The target was large ribosomal subunit protein eL31.

Target sequence: MAPAKKGGEKKKGRSAINEVVTREYTINIHKRIHGVGFKKHAPRALKEIRKFAMKEMGTPDVRIDTRLNKAVWAKGIRNVPYRIRVRLSRKRNEDEDSPNKLYTLVTYVPVTTFKNLQTVNVDEN

Starting binder: NRRRRIKRRARRVRFEIRFLEDTLRMAEKHSKPGDEDDYQMRQELKREIREAKREYRRLRRLLQ

A model of the two together, with the target as the first chain:
């Protein structure tokens, strides 16, 4: 009998749900668009990046920064990056009529290598 | 509470339209003339934009 398995830990306060937060992620573009009968296209890659951000940050309001857009298209419509480093920032919306006062901005993080890059929290927003 | 859900949906669709329009602009800039795959990709984006704009107008009417 092994009832000592730890479960349900980390249910201390949920203040992060409505707070500004910034994290960096590496997105495997190739895995997300591979093998589905589609050509590898920049529009598909951008749709997957947007979907990733919505899932990770929990906001329906996702905006893709211009620099990220350019990075995805840099080698043409069919030659998308295999991986891309992004910064997801959940920020407050200035629109006072918004029932969700948060949105997510997805920005580009240029890197020379993806080796050993992990998901990290970033304080700069 | 139905009104809040409609407002949330409308806002989400508005940002989706902006995303699709930016993407179409980039696709038009990078497309090869005469390439059938590039043409079909642009047509799909145009269809998605039309559908999203129609949905946005519908949601706006529900808020009036």
């Amino acid at each position: 009998m092994a009832p000592a398995k730890k479960g349900g830990e980390k249910k201390k306060g949920r203040s992060a749900i409505n707070e500004v937060v910034t994290r960096e992620y590496t997105i495997n573009i190739h895995k997300r668009i591979h093998g589905v009968g589609f050509k590898k296209h920049a529009p598909r890659a951008l749709k997957e990046i947007r979907k990733f951000a919505m899932k990770e940050m929990g906001t329906p309001d996702v905006r893709i920064d211009t620099r990220l857009n350019k990075a995805v298209w840099a080698k043409g419509i069919r030659n998308v990056p295999y991986r891309i480093r992004v910064r997801l920032s959940r920020k407050r919306n200035e629109d006072e009529d918004s029932p969700n006062k948060l949105y997510t901005l997805v920005t580009y993080v240029p890197v020379t290598t993806f080796k050993n890059l992990q998901t990290v929290n970033v304080d700069e927003n | 509470n139905r009104r809040r859900r409609i407002k949330r949906r409308a806002r989400r669709v508005r940002f989706e339209i902006r995303f699709l329009e930016d993407t179409l602009r980039m696709a038009e800039k990078h497309s090869k003339p005469g390439d059938e795959d590039d043409y079909q990709m642009r047509q799909e984006l145009k269809r998605e934009i039309r559908e999203a704009k129609r949905e946005y107008r519908r949601l706006r009417r529900l808020l009036q």

All structures and changes in binding were computational predictions, and none was checked by measurement.

## Trial 1

The binder edits were Phe15 to Gly in helix 1 and Leu45 to Arg in helix 2. Phe15 had touched target Asp61 and Arg63, and Leu45 target Pro43. The pair was predicted to impair binding severely. No reliable complex emerged, possibly because both edits removed hydrophobic contact.

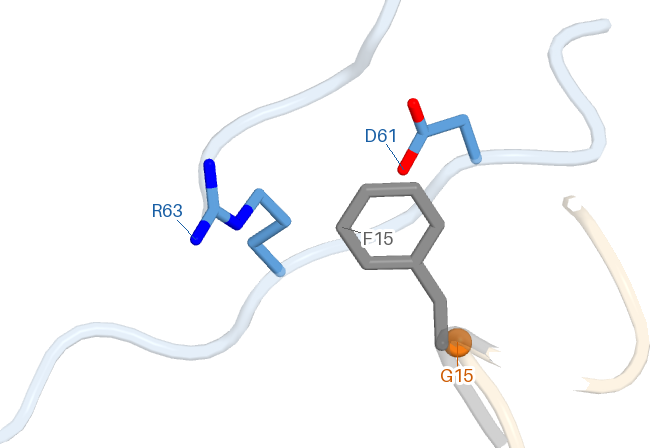
Phe15 to Gly on the parent's pose, with the old residue gray, the new orange, and target Asp61 and Arg63 blue. These views use one predicted model apiece and draw its polar contacts as dashes; some don't hold up in repeat predictions, and the text doesn't count them.

## Trial 2

Thr23 to Asn in helix 1 came with Asp35 to Asn in the binder's loop. Thr23 had rested against target Pro43, while Asp35 had formed a salt bridge with target Arg78. The edits were predicted to improve binding, and this design became the parent. In a shifted pose, Asn23 kept its Pro43 contact and hydrogen-bonded to target Asn69 and Trp73, while Asn35 only grazed Arg78. The new bonds may have outweighed the lost bridge.

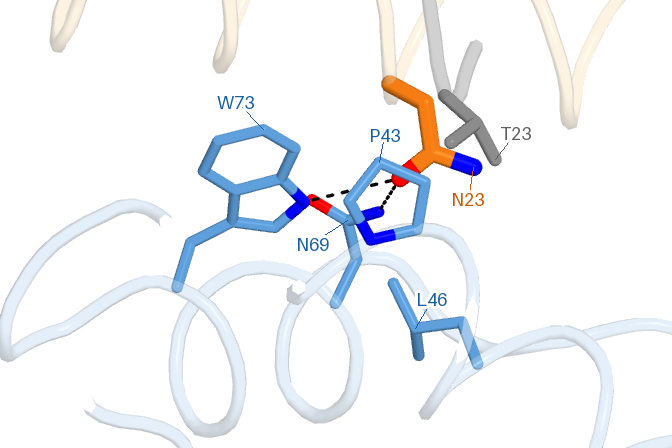
Thr23 to Asn among target Pro43, Leu46, Asn69 and Trp73.

## Trial 3

Helix 1 received Phe19 to Ile and Asp22 to Tyr. Phe19 had lain against target Leu46, Lys47, Arg50 and Ile64; Asp22 had scarcely reached target Thr66 and Asn69. Predicted binding was greatly impaired. The binder moved, placing Ile19 against target Asn69 and Tyr22 against target Lys70. Leaving the patch around Arg50 and Ile64 was probably costly.

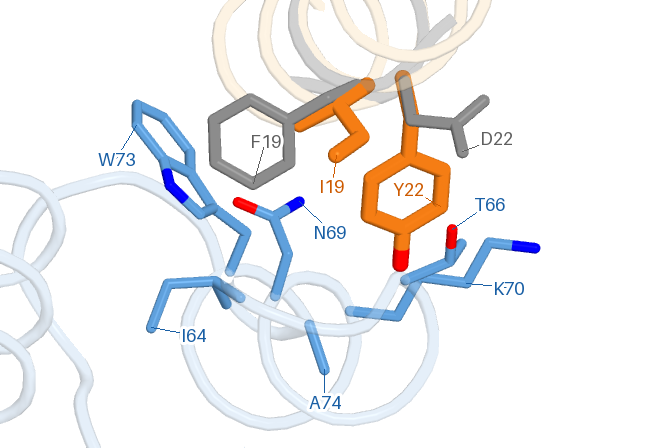
Phe19 to Ile and Asp22 to Tyr near target Ile64, Asn69 and Lys70, with the parent overlaid on the new pose.

## Trial 4

The lone edit, Phe15 to Glu, replaced a ring lying against target Arg63. It was predicted to impair binding sharply. The pose shifted and Glu15 found no lasting partner, suggesting that an opposite charge could not substitute for the ring's broad contact with arginine.

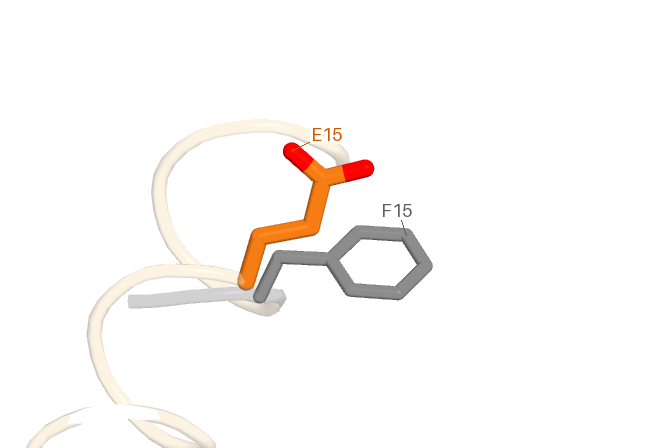
Phe15 to Glu, with the parent overlaid on the new pose and no target residue near enough to draw.

## Trial 5

Asn23 to Ser was paired with Met41 to Phe in helix 2. Asn23 had hydrogen-bonded to target Asn69 and Trp73, and Met41 had nestled among target Pro43, Trp73 and Ile77. The prediction was for heavily impaired binding, with no dependable pose. Serine may have been too short to preserve the hydrogen bonds.

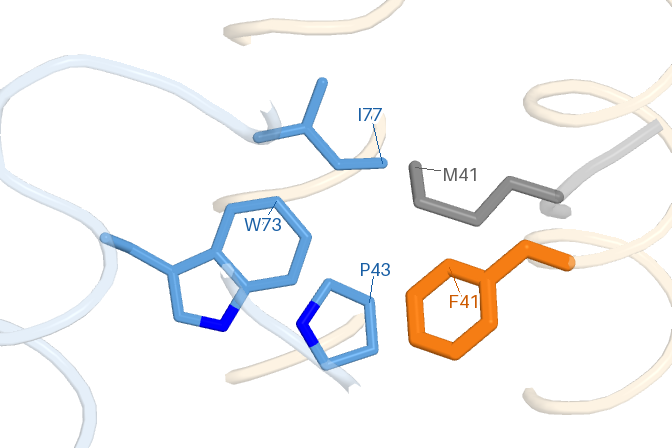
Met41 to Phe beside target Pro43, Trp73 and Ile77.

## Trial 6

The edits were His30 to Ile in helix 1 and Met41 to Ile. Both old residues had touched target Trp73 and Ile77, with His30 also reaching target Gly76 and Met41 target Pro43. Together they were predicted to impair binding greatly. Ile30 retained only Trp73, and Ile41 met target His41 and Ile77. The branched side chains apparently covered this surface less fully.

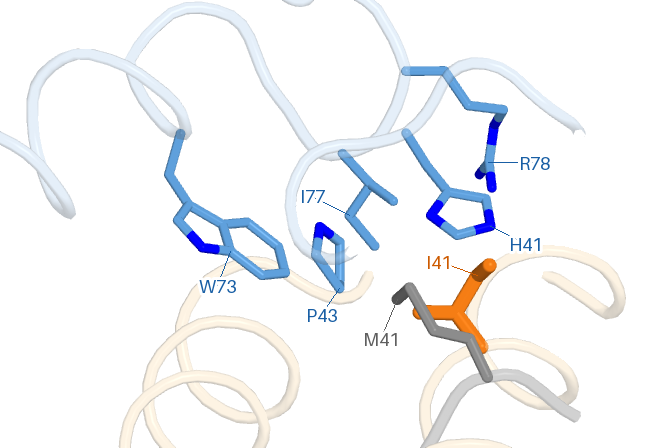
Met41 to Ile near target His41, Pro43, Trp73 and Ile77.

## Trial 7

Arg11 to Lys accompanied Phe15 to Val in helix 1. Arg11 had formed salt bridges with target Asp95 and Glu96, and Phe15 had leaned on target Arg63. Modelled binding was badly impaired. Lys11 hydrogen-bonded to target Asn93 but made neither bridge, and Val15 hardly reached Arg63. Both replacements probably lacked the necessary reach.

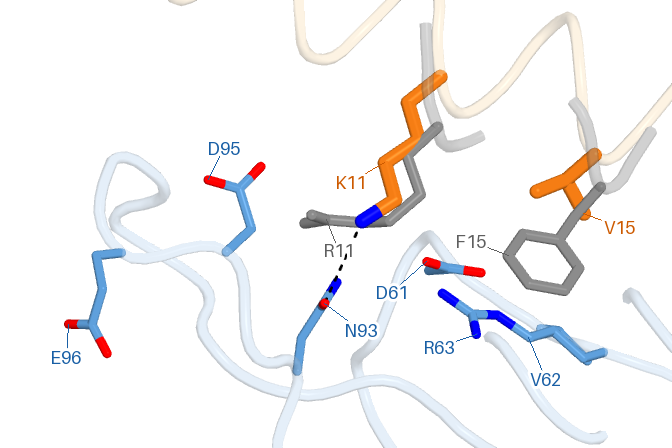
Arg11 to Lys and Phe15 to Val with target Arg63, Asn93, Asp95 and Glu96.

## Trial 8

This trial combined Arg4 to Ser, early in helix 1, with Met41 to Phe. Arg4 had only brushed target Glu96, whereas Met41 had sat against target Pro43, Trp73 and Ile77. The combination was predicted to impair binding. Ser4 had no stable contact; Phe41 kept methionine's partners and added target Lys40. The ring may have disturbed its neighbours, since binder His30 lost target Ile77 and binder Glu48 lost its bridge to target Lys47.

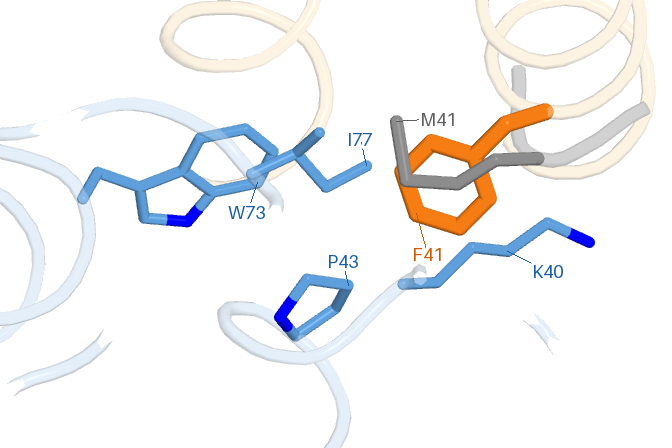
Met41 to Phe among target Lys40, Pro43, Trp73 and Ile77.

## Trial 9

Phe19 to Asp and Met41 to Tyr altered both helices. Phe19 had covered target Leu46, Lys47, Arg50 and Ile64, and Met41 target Pro43, Trp73 and Ile77. Binding was predicted to be severely impaired. The binder could not be placed reliably, so no contacts explained the result.

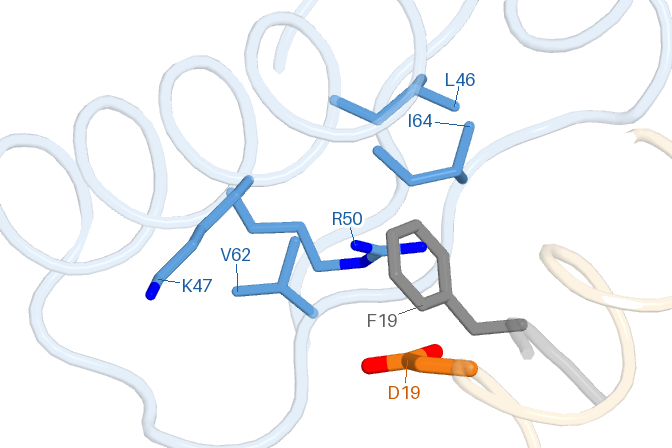
Phe19 to Asp near target Leu46, Lys47, Arg50 and Ile64.

## Trial 10

Arg11 to Tyr came with Asp22 to His. Arg11 had paired with target Asp95 and Glu96, while Asp22 had skimmed target Thr66 and Asn69. These edits were predicted to impair binding greatly. Tyr11 hydrogen-bonded to target Asp61 and Ser98, and His22 to target Asn69. Those bonds seemingly did not repay the lost salt bridges and binder Met41's separation from target Trp73.

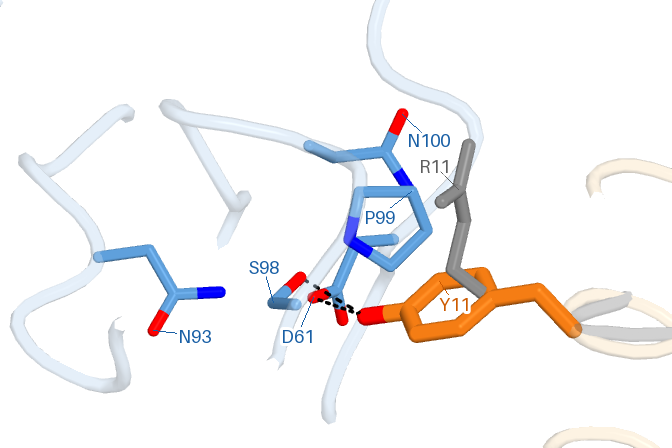
Arg11 to Tyr near target Asp61, Ser98 and Pro99, with the parent overlaid on the new pose.

## Trial 11

The edits were Phe15 to Tyr and Asp22 to Leu. Phe15 had rested on target Arg63, and Asp22 had made only glancing contact with target Thr66 and Asn69. Predicted binding improved, and both edits passed into the new parent. Tyr15 preserved the ring contact, and Leu22 settled against Asn69. Closer packing at position 22 may have helped, though neither edit was tested alone.

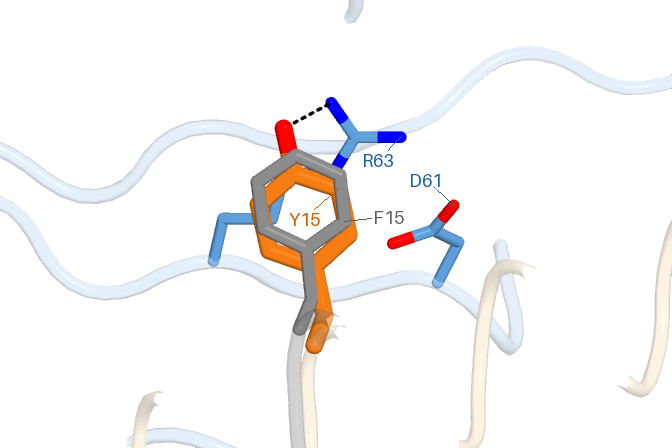
Phe15 to Tyr beside target Asp61 and Arg63.

## Trial 12

Tyr15 to Asn and Met26 to Ile both fell in helix 1. Tyr15 had contacted target Arg63, and Met26 target Lys70 and Trp73. The pair was predicted to impair binding drastically. No trustworthy pose resulted, perhaps because both the aromatic ring and methionine's flexible reach were gone.

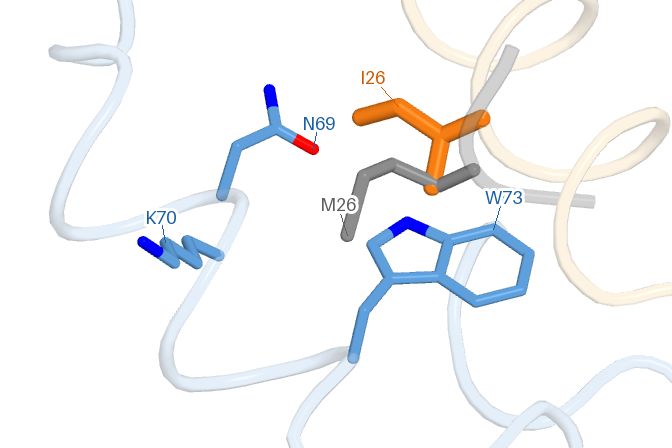
Met26 to Ile near target Asn69, Lys70 and Trp73.

## Trial 13

Asn23 to Tyr was combined with Met41 to Ser. Asn23 had hydrogen-bonded to target Asn69 and Trp73; Met41 had touched target Pro43, Trp73 and Ile77. Computed binding was strongly impaired, and the binder's placement was uncertain. Tyrosine may have crowded its site while serine left a gap.

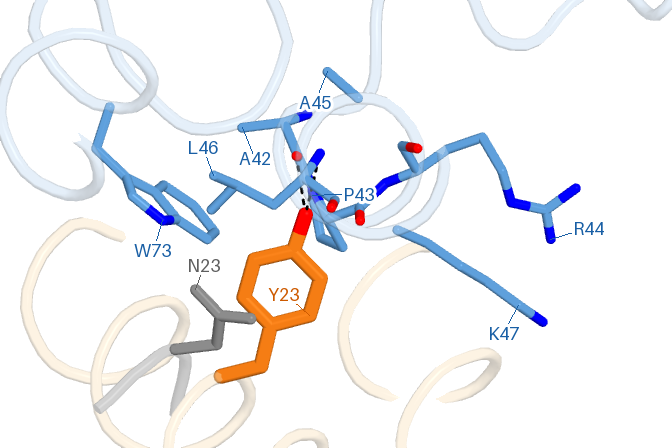
Asn23 to Tyr among target Pro43, Leu46, Lys47 and Trp73.

## Trial 14

Arg12 to Met in helix 1 joined Asp38 to Lys in helix 2. Arg12 had lain against target Pro60 and Asp61, and Asp38 had touched target Ile77 and formed a salt bridge with target Arg78. A large impairment of binding was predicted. Both replacements kept the packing, but the bridge disappeared, making the charge reversal near Arg78 a likely cause.

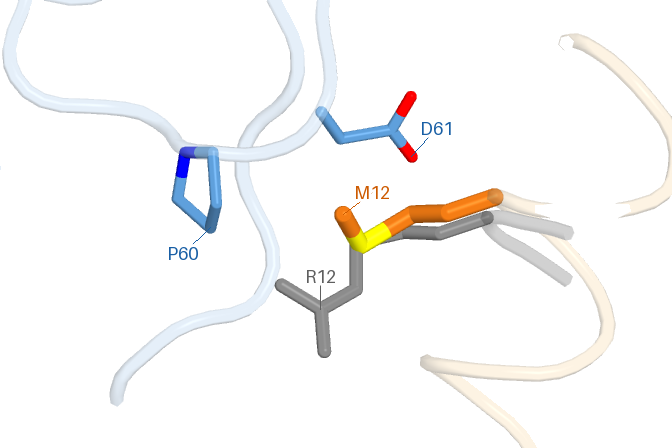
Arg12 to Met beside target Pro60 and Asp61.

## Trial 15

The single edit Phe19 to Glu replaced the ring against target Leu46, Lys47, Arg50 and Ile64. It was predicted to improve binding, and the variant became the parent. Glu19 formed a salt bridge with Arg50, stayed against Ile64 and hydrogen-bonded to its backbone. These polar contacts apparently outweighed the loss of the ring and of binder Glu16's bridge to Arg50.

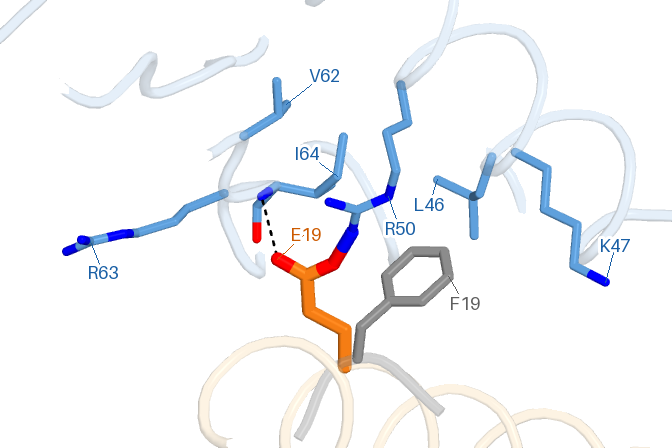
Phe19 to Glu with target Leu46, Lys47, Arg50 and Ile64.

## Trial 16

Glu19 to Asp was paired with Leu22 to Tyr. Glu19 had engaged target Arg50 and Ile64, and Leu22 target Thr66 and Asn69. The edits were predicted to impair binding. Asp19 kept the salt bridge but lost the backbone hydrogen bond, probably being too short. Tyr22 met target Asn69 and Trp73, and its bulk may have cost binder Asn23 its bond to Asn69.

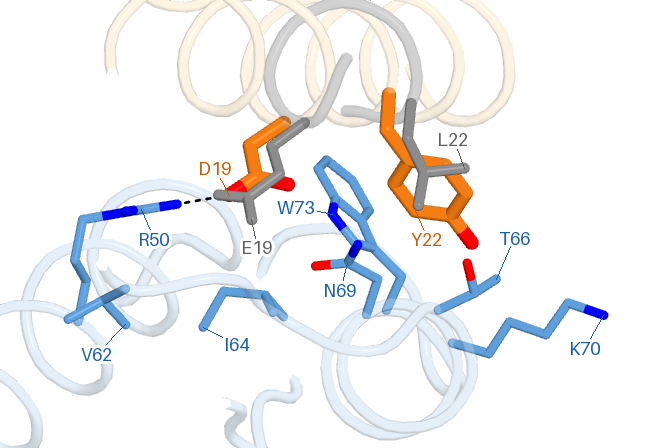
Glu19 to Asp and Leu22 to Tyr near target Arg50, Ile64, Asn69 and Trp73.

## Trial 17

Helix 1 took Asn23 to Met and Met26 to Leu. Asn23 had hydrogen-bonded to target Asn69 and Trp73, and Met26 had touched target Lys70 and Trp73. Predicted binding was severely impaired. Met23 lay against target Pro43, Leu46 and Trp73, while Leu26 kept the old partners and added Asn69. Extra hydrophobic contact seemingly could not replace asparagine's hydrogen bonds.

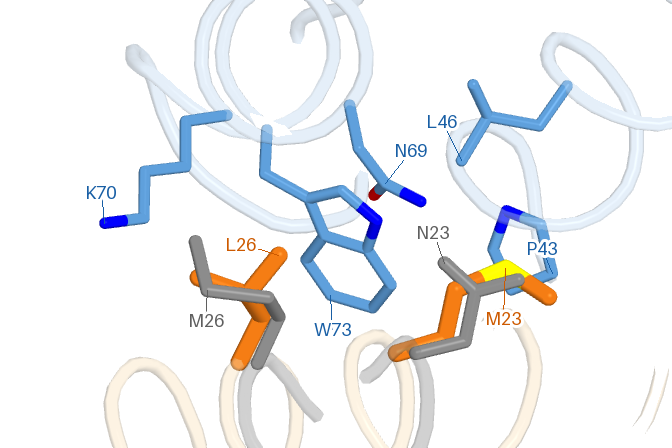
Asn23 to Met and Met26 to Leu among target Pro43, Leu46, Asn69, Lys70 and Trp73.

## Trial 18

Tyr15 to Glu replaced a residue that, in this parent, both lay against target Arg63 and hydrogen-bonded to it. The edit was predicted to impair binding. Glu15 still touched Arg63 but made no hydrogen bond or salt bridge, again suggesting that a ring suited this site better than a charge.

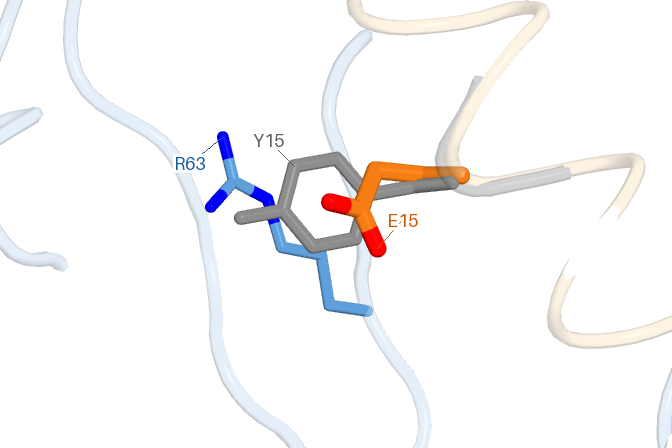
Tyr15 to Glu beside target Arg63.

## The resulting design

The best design carried Phe15 to Tyr, Phe19 to Glu, Asp22 to Leu, Thr23 to Asn and Asp35 to Asn. Together these were predicted to improve binding greatly over the start, with a confidently modelled interface.

Final binder: NRRRRIKRRARRVRYEIRELELNLRMAEKHSKPGNEDDYQMRQELKREIREAKREYRRLRRLLQ

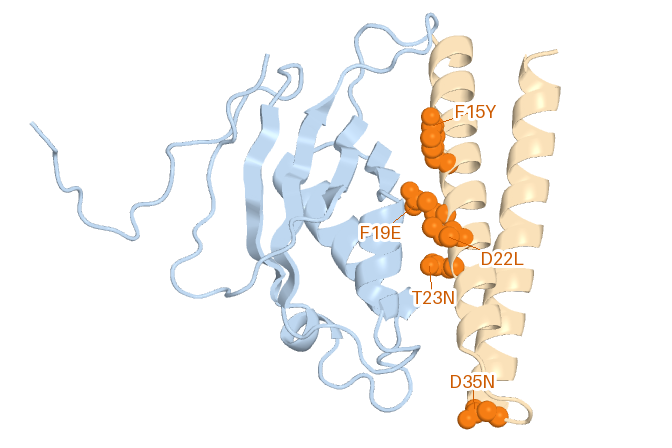
The final complex, with the target pale blue, the binder pale orange and side chains changed from the start as orange spheres.

Along binder helix 1, the predictions favored an aromatic ring at 15 against target Arg63, glutamate at 19 reaching target Arg50 and the Ile64 backbone, leucine at 22 against target Thr66 and Asn69, and asparagine at 23 hydrogen-bonding to target Asn69 and Trp73. They also favored keeping binder Met26, His30 and Met41 around target Trp73, binder Arg11 opposite target Asp95, and binder Asp38 opposite target Arg78.

Designs fared worse in prediction with small or acidic residues at 15, aspartate or isoleucine at 19, aromatic rings at 22, a positive charge at 38, or any tested replacement of Arg11, Asn23, Met26, His30 or Met41. Only positions 15 and 19 were edited alone, so the other preferences were less certain.